The target is the repressor LexA from an unclassified Elusimicrobiota bacterium, possibly just one domain of it. Its binding site spans strands and loops, with hydrophobic side chains bordered by charged ones.

Target sequence: MSKDELTPRQQKILELVRNFATDHGYPPTVRELCRLAGVSSPDTVQYHLDNLRSKGLLEEAKGRSRAAQIAADERVALIPVLGLVPAGPMAGAYAEPMGHVPAVIERGDASGLFALKVKGDSMESTLWNGDTVVVRWQETASTNDVVVVRYDDGEATVKRLKVKPAGLVLVPDNPKYDPFDIGEGRIAGKVISLIRKL

Starting binder, an 83-residue minibinder: DELLKEEARRTYKEFRKVFAEFIREPKLSKEELEEARAFYRIMSERAERAMKGGDPRDIPPMKEMLEWAIAILRRRIRKARAQ

The binder meets the site mainly through helices 2 and 3. All structures, and all judgments of whether a swap helps, hurts or preserves binding, come from computation rather than measurement. Swaps always refer to binder residues, and each variant is compared with the template, the best design up to that point.

## Variant 1: E64K and E67R

Together, E64K and E67R are predicted to diminish binding. On helix 3, E64 forms salt bridges with target R150 and R186, whereas lysine pairs with target E139. R67 finds no lasting partner. Added positive charge may sit poorly near the target's arginines.

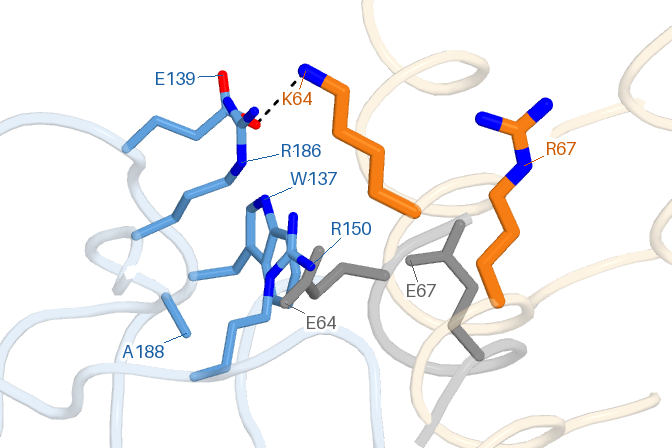
E64K and E67R near target W137, E139, R150 and R186, with old side chains gray, new ones orange and target residues blue. Each close-up shows one of several predicted models, with close polar atoms joined by dashes; the discussion ignores those that don't recur across predictions.

## Variant 2: F39L and R75W

The swaps F39L and R75W are predicted to diminish binding sharply. F39, on helix 2, rests against target P80, L82, M98 and G99, of which leucine reaches only M98. On helix 3, tryptophan trades R75's salt bridge with target E96 for contact with target G92, Y94 and A95. Either loss could be responsible.

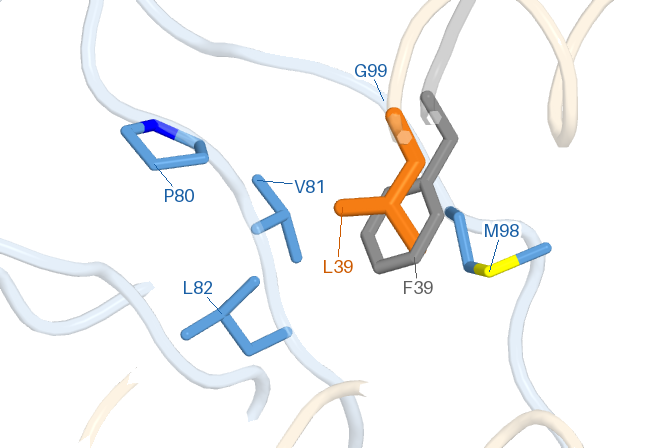
F39L beside target P80, L82, M98 and G99.

## Variant 3: F22M and M43W

With F22M and M43W, predicted binding is greatly diminished. Position 22, on helix 1, still touches target M98, and position 43, on helix 2, still touches target P80 and L82. However, binder I42 loses target L78, and binder M65 loses target L82 and G112, suggesting that the bulky tryptophan disturbs neighboring packing.

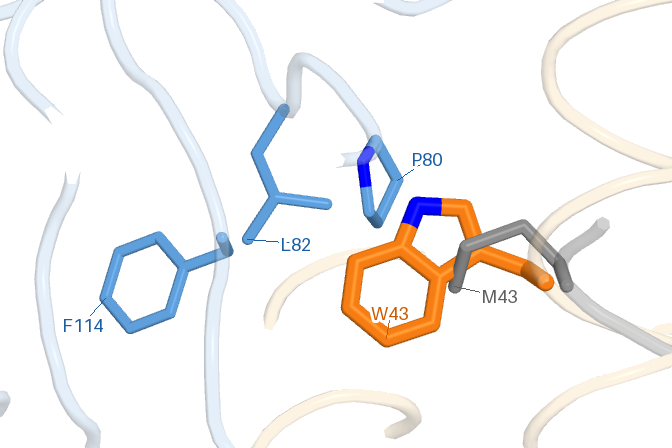
M43W beside target P80, L82 and F114.

## Variant 4: E35S and E64N

E35S with E64N is predicted to leave binding about the same. Either residue at position 35, on helix 2, only grazes target M98 and G99. Asparagine stays against target W137 but gives up E64's salt bridges, which therefore seem dispensable.

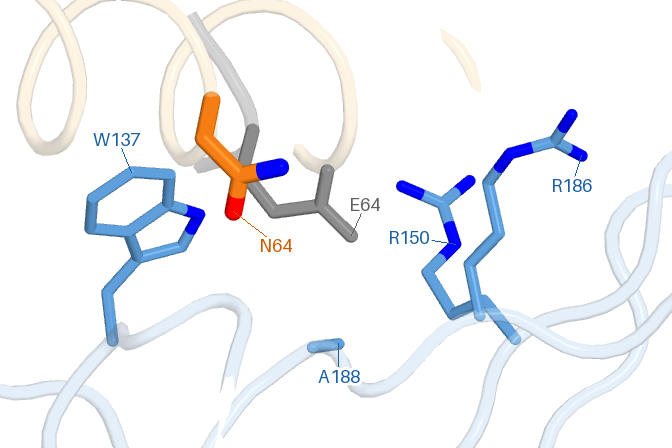
E64N near target W137, R150 and R186.

## Variant 5: F39Y and A69I

Combining F39Y and A69I is predicted to diminish binding substantially. Tyrosine keeps most of phenylalanine's partners but loses target G99. On helix 3, isoleucine presses on target L82, which alanine hardly reaches, while binder M43 and M65 lose that residue. Crowding around L82 is a plausible cause.

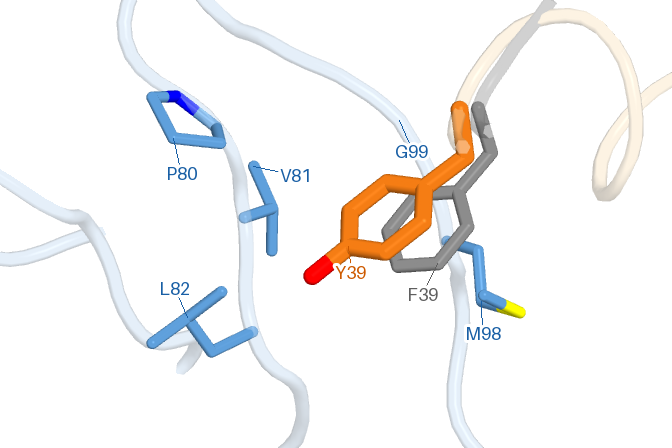
F39Y beside target P80, L82, M98 and G99.

## Variant 6: F39Y and P60W

F39Y paired with P60W is predicted to diminish binding. Tyrosine holds target L82 and M98 but loses P80 and G99. On helix 3, tryptophan keeps proline's contact with target W137 and adds a hydrogen bond to target E139, apparently too little to compensate.

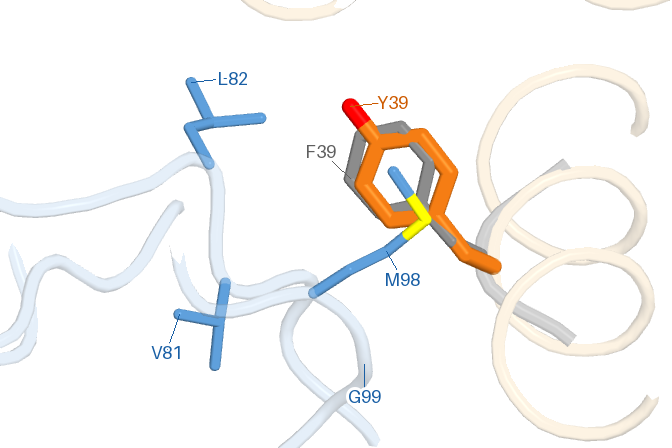
F39Y near target L82, M98 and G99, with the old binder overlaid on the new pose.

## Variant 7: F22M and F39Y

Predicted binding is diminished by F22M plus F39Y. Methionine scarcely reaches target M98, on which F22 rests. Tyrosine hydrogen bonds to the backbone of target V81, but both it and binder I42 lose target P80. Every tyrosine variant so far falls behind, hinting that a hydroxyl fits this hydrophobic patch poorly, though the swap never comes alone.

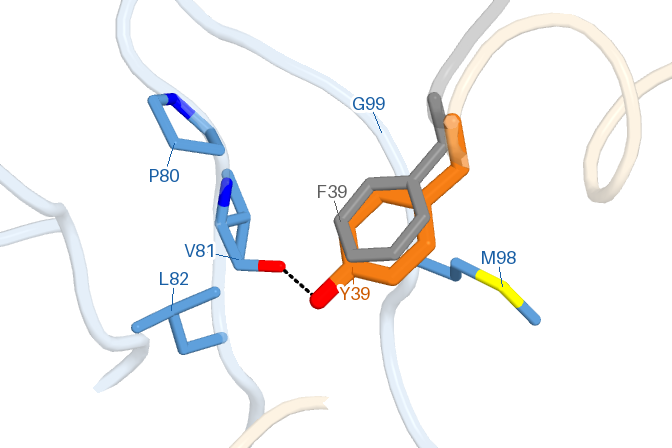
F39Y beside target P80, V81, L82 and M98.

## Variant 8: E64W and A69Y

E64W and A69Y are jointly predicted to diminish binding. Tryptophan replaces the salt bridges with packing against target F114, W137, R150 and A188, and tyrosine reaches target M98. Meanwhile, binder I42 loses target L78 and binder M43 loses target L82, so added bulk on helix 3 may unsettle helix 2.

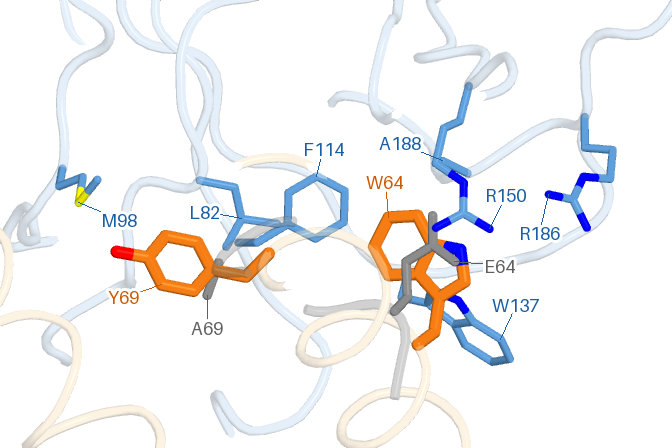
E64W and A69Y among target L82, M98, F114, W137 and R150.

## Variant 9: P60N and E64Q

For P60N with E64Q, predicted binding is essentially unchanged. Asparagine drops proline's contact with target W137. Glutamine stays on W137 and hydrogen bonds to target E139 in place of the salt bridges. Neither original side chain appears essential.

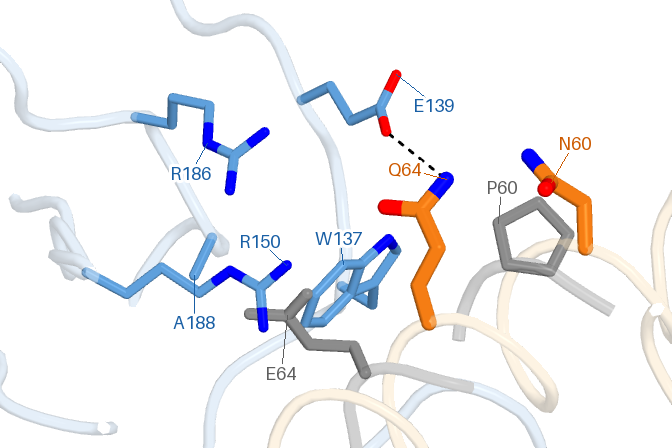
P60N and E64Q near target W137, E139, R150 and R186.

## Variant 10: R46G and E64R

The pair R46G and E64R is predicted to diminish binding markedly. R46, on helix 2, lies against target P80 and S111 and hydrogen bonds to the backbone of target A110 and L113. Glycine keeps none of this, and the binder shifts. R64 forms a salt bridge with target E139 instead of the arginines.

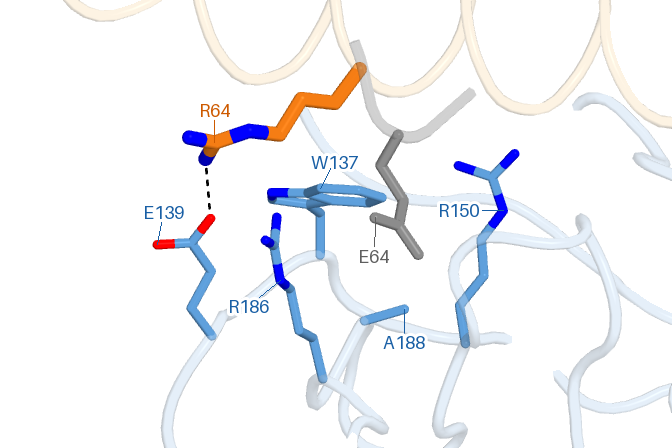
E64R near target W137, E139, R150 and R186.

## Variant 11: R46G and E64K

R46G alongside E64K is predicted to diminish binding by a wide margin. Glycine again makes no stable contact and the binder moves, while lysine retains only target W137. Variant 1 carries E64K at a smaller cost, which points toward the missing side chain at 46, though both swaps may contribute.

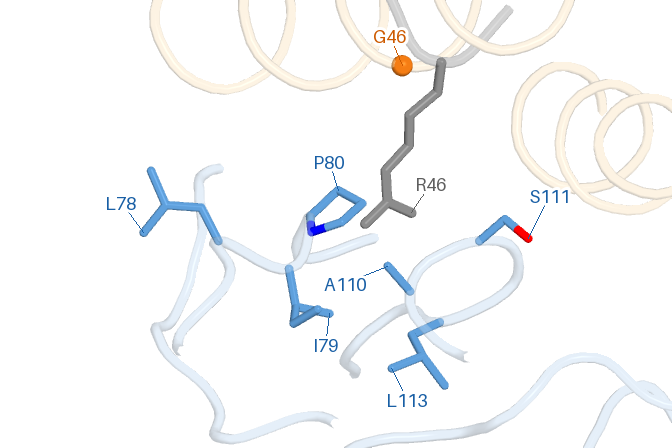
R46G near target P80, A110, S111 and L113.

## Variant 12: D58K

On its own, D58K is predicted to boost binding. The aspartate, on helix 3, only brushes target S111, while lysine forms a salt bridge with target D109. Reversing the charge probably turns repulsion near this loop into attraction. Binder R76 also gains contact with target M98. This variant becomes the template.

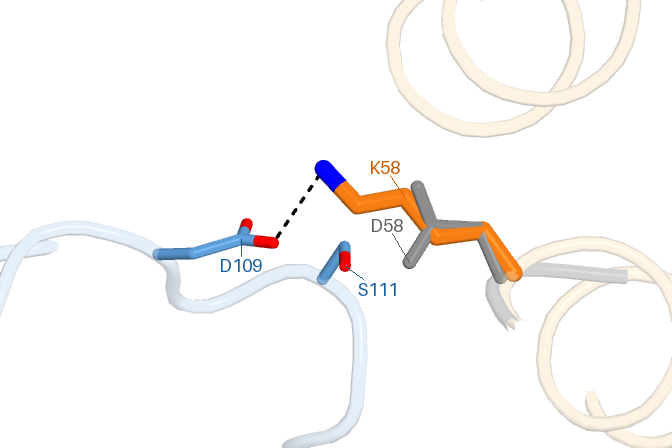
D58K beside target D109 and S111.

## Variant 13: F39R and I42V

F39R together with I42V is predicted to diminish binding severely. In the template, F39 and its helix 2 neighbor I42 cover target L78, P80, L82, M98, G99 and H100. The variant cannot be placed reliably, so its contacts are unknown. A charge and a shorter side chain plausibly both spoil this largely nonpolar surface.

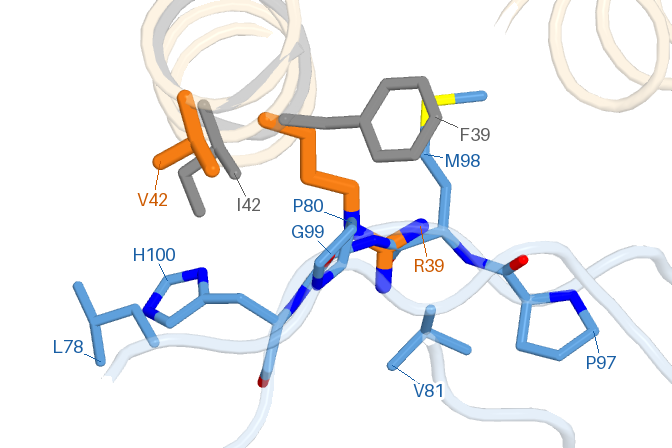
F39R and I42V near target L78, P80, M98 and H100, with the variant overlaid on the earlier design's pose.

## Variant 14: F39M and E64G

The combination of F39M and E64G is predicted to boost binding. Methionine loses target P80 but, unlike leucine, keeps target L82, M98 and G99. Glycine gives up glutamate's bonds to target W137 and R186. Binder M65 and W68 now reach W137, and the backbones of binder E35 and target G99 form a hydrogen bond. A flexible chain at 39 and free space at 64 may let the helices settle better, though their shares cannot be separated. Both swaps join the template.

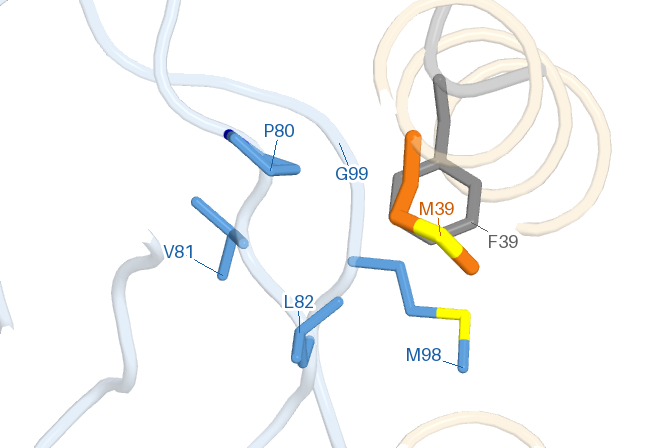
F39M beside target P80, L82, M98 and G99.

## Variant 15: R46E and K58V

Making R46E and K58V is predicted to diminish binding strongly. Glutamate touches only target P80 and cannot donate arginine's hydrogen bonds to target backbone carbonyls. Valine meets target S111 but forfeits the salt bridge with D109. The binder shifts, possibly because it now offers negative charge to an acidic loop.

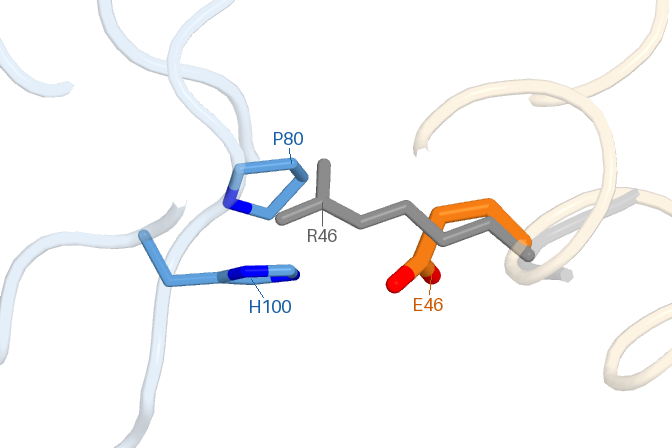
R46E near target P80 and H100, with the old binder overlaid on the new pose.

## Variant 16: R46N and W68F

R46N with W68F is predicted to boost binding. Asparagine keeps only target S111, so arginine's hydrogen bonds are apparently not required. On helix 3, phenylalanine retains target L82, F114, W137, R150 and A156 while losing L116 and A188. Binder M65 gains target L113. The smaller ring may fit more comfortably, but the contacts do not clearly explain the gain or assign it to either swap. Both pass into the template.

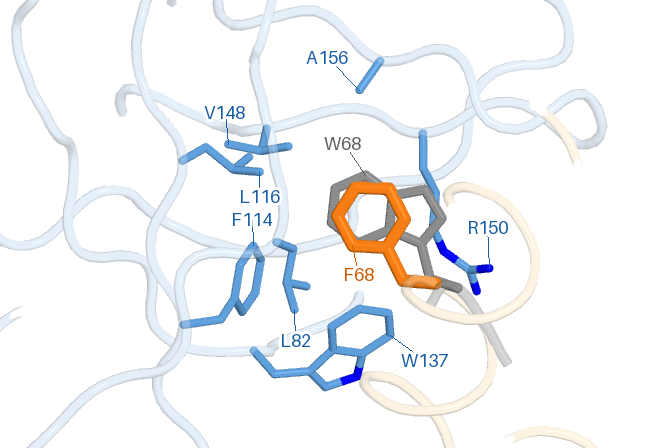
W68F among target L82, F114, L116, W137, R150 and A156.

## Variant 17: G64V and I72Y

With G64V and I72Y, predicted binding is heavily diminished. Valine lies against target W137, which glycine hardly meets. On helix 3, tyrosine keeps isoleucine's contact with target L82, adds G83 and hydrogen bonds to the backbone of P97. Yet binder E35, A38 and M39 all lose target G99, suggesting that the extra bulk pries helix 2 away.

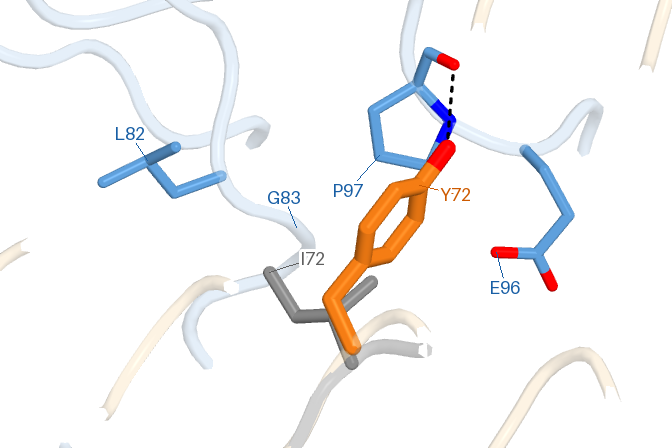
I72Y near target L82, G83, E96 and P97, with the old binder overlaid on the new pose.

## What the target wants

The best design is variant 16, carrying F39M, R46N, D58K, E64G and W68F. It is predicted to bind far better than the starting binder, with a confidently modelled interface.

Final sequence: DELLKEEARRTYKEFRKVFAEFIREPKLSKEELEEARAMYRIMSENAERAMKGGDPRKIPPMKGMLEFAIAILRRRIRKARAQ

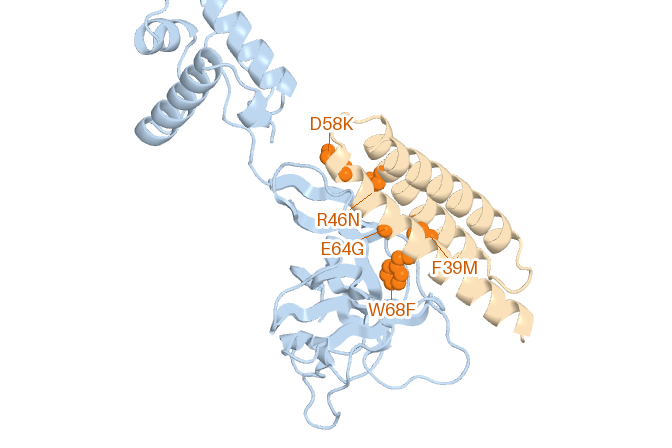
The final complex, with the target pale blue, the binder pale orange and side chains that differ from the start as orange spheres.

The predictions favor a hydrophobic core of moderate-sized side chains. Binder M39, I42 and M43 cover the target patch formed by L78, P80, L82 and M98, with helix 2 close against target G99. Binder P61, M65 and F68 gather around target W137, the latter two also meeting F114, while I72 and L73 rest on target L82 and M98.

At the rim, the predictions favor lysine at 58 for target D109, and the retained R75 pairs with target E96. Position 46 accommodates asparagine or arginine, and position 64 suits glycine or tolerates a neutral amide.

Most evidence comes from paired swaps, so the cautions are tentative. The predictions disfavor leucine, tyrosine or arginine at 39, glycine or glutamate at 46, positive charge at 64, and added bulk at 43, 69 or 72, where larger residues tend to cost existing contacts elsewhere.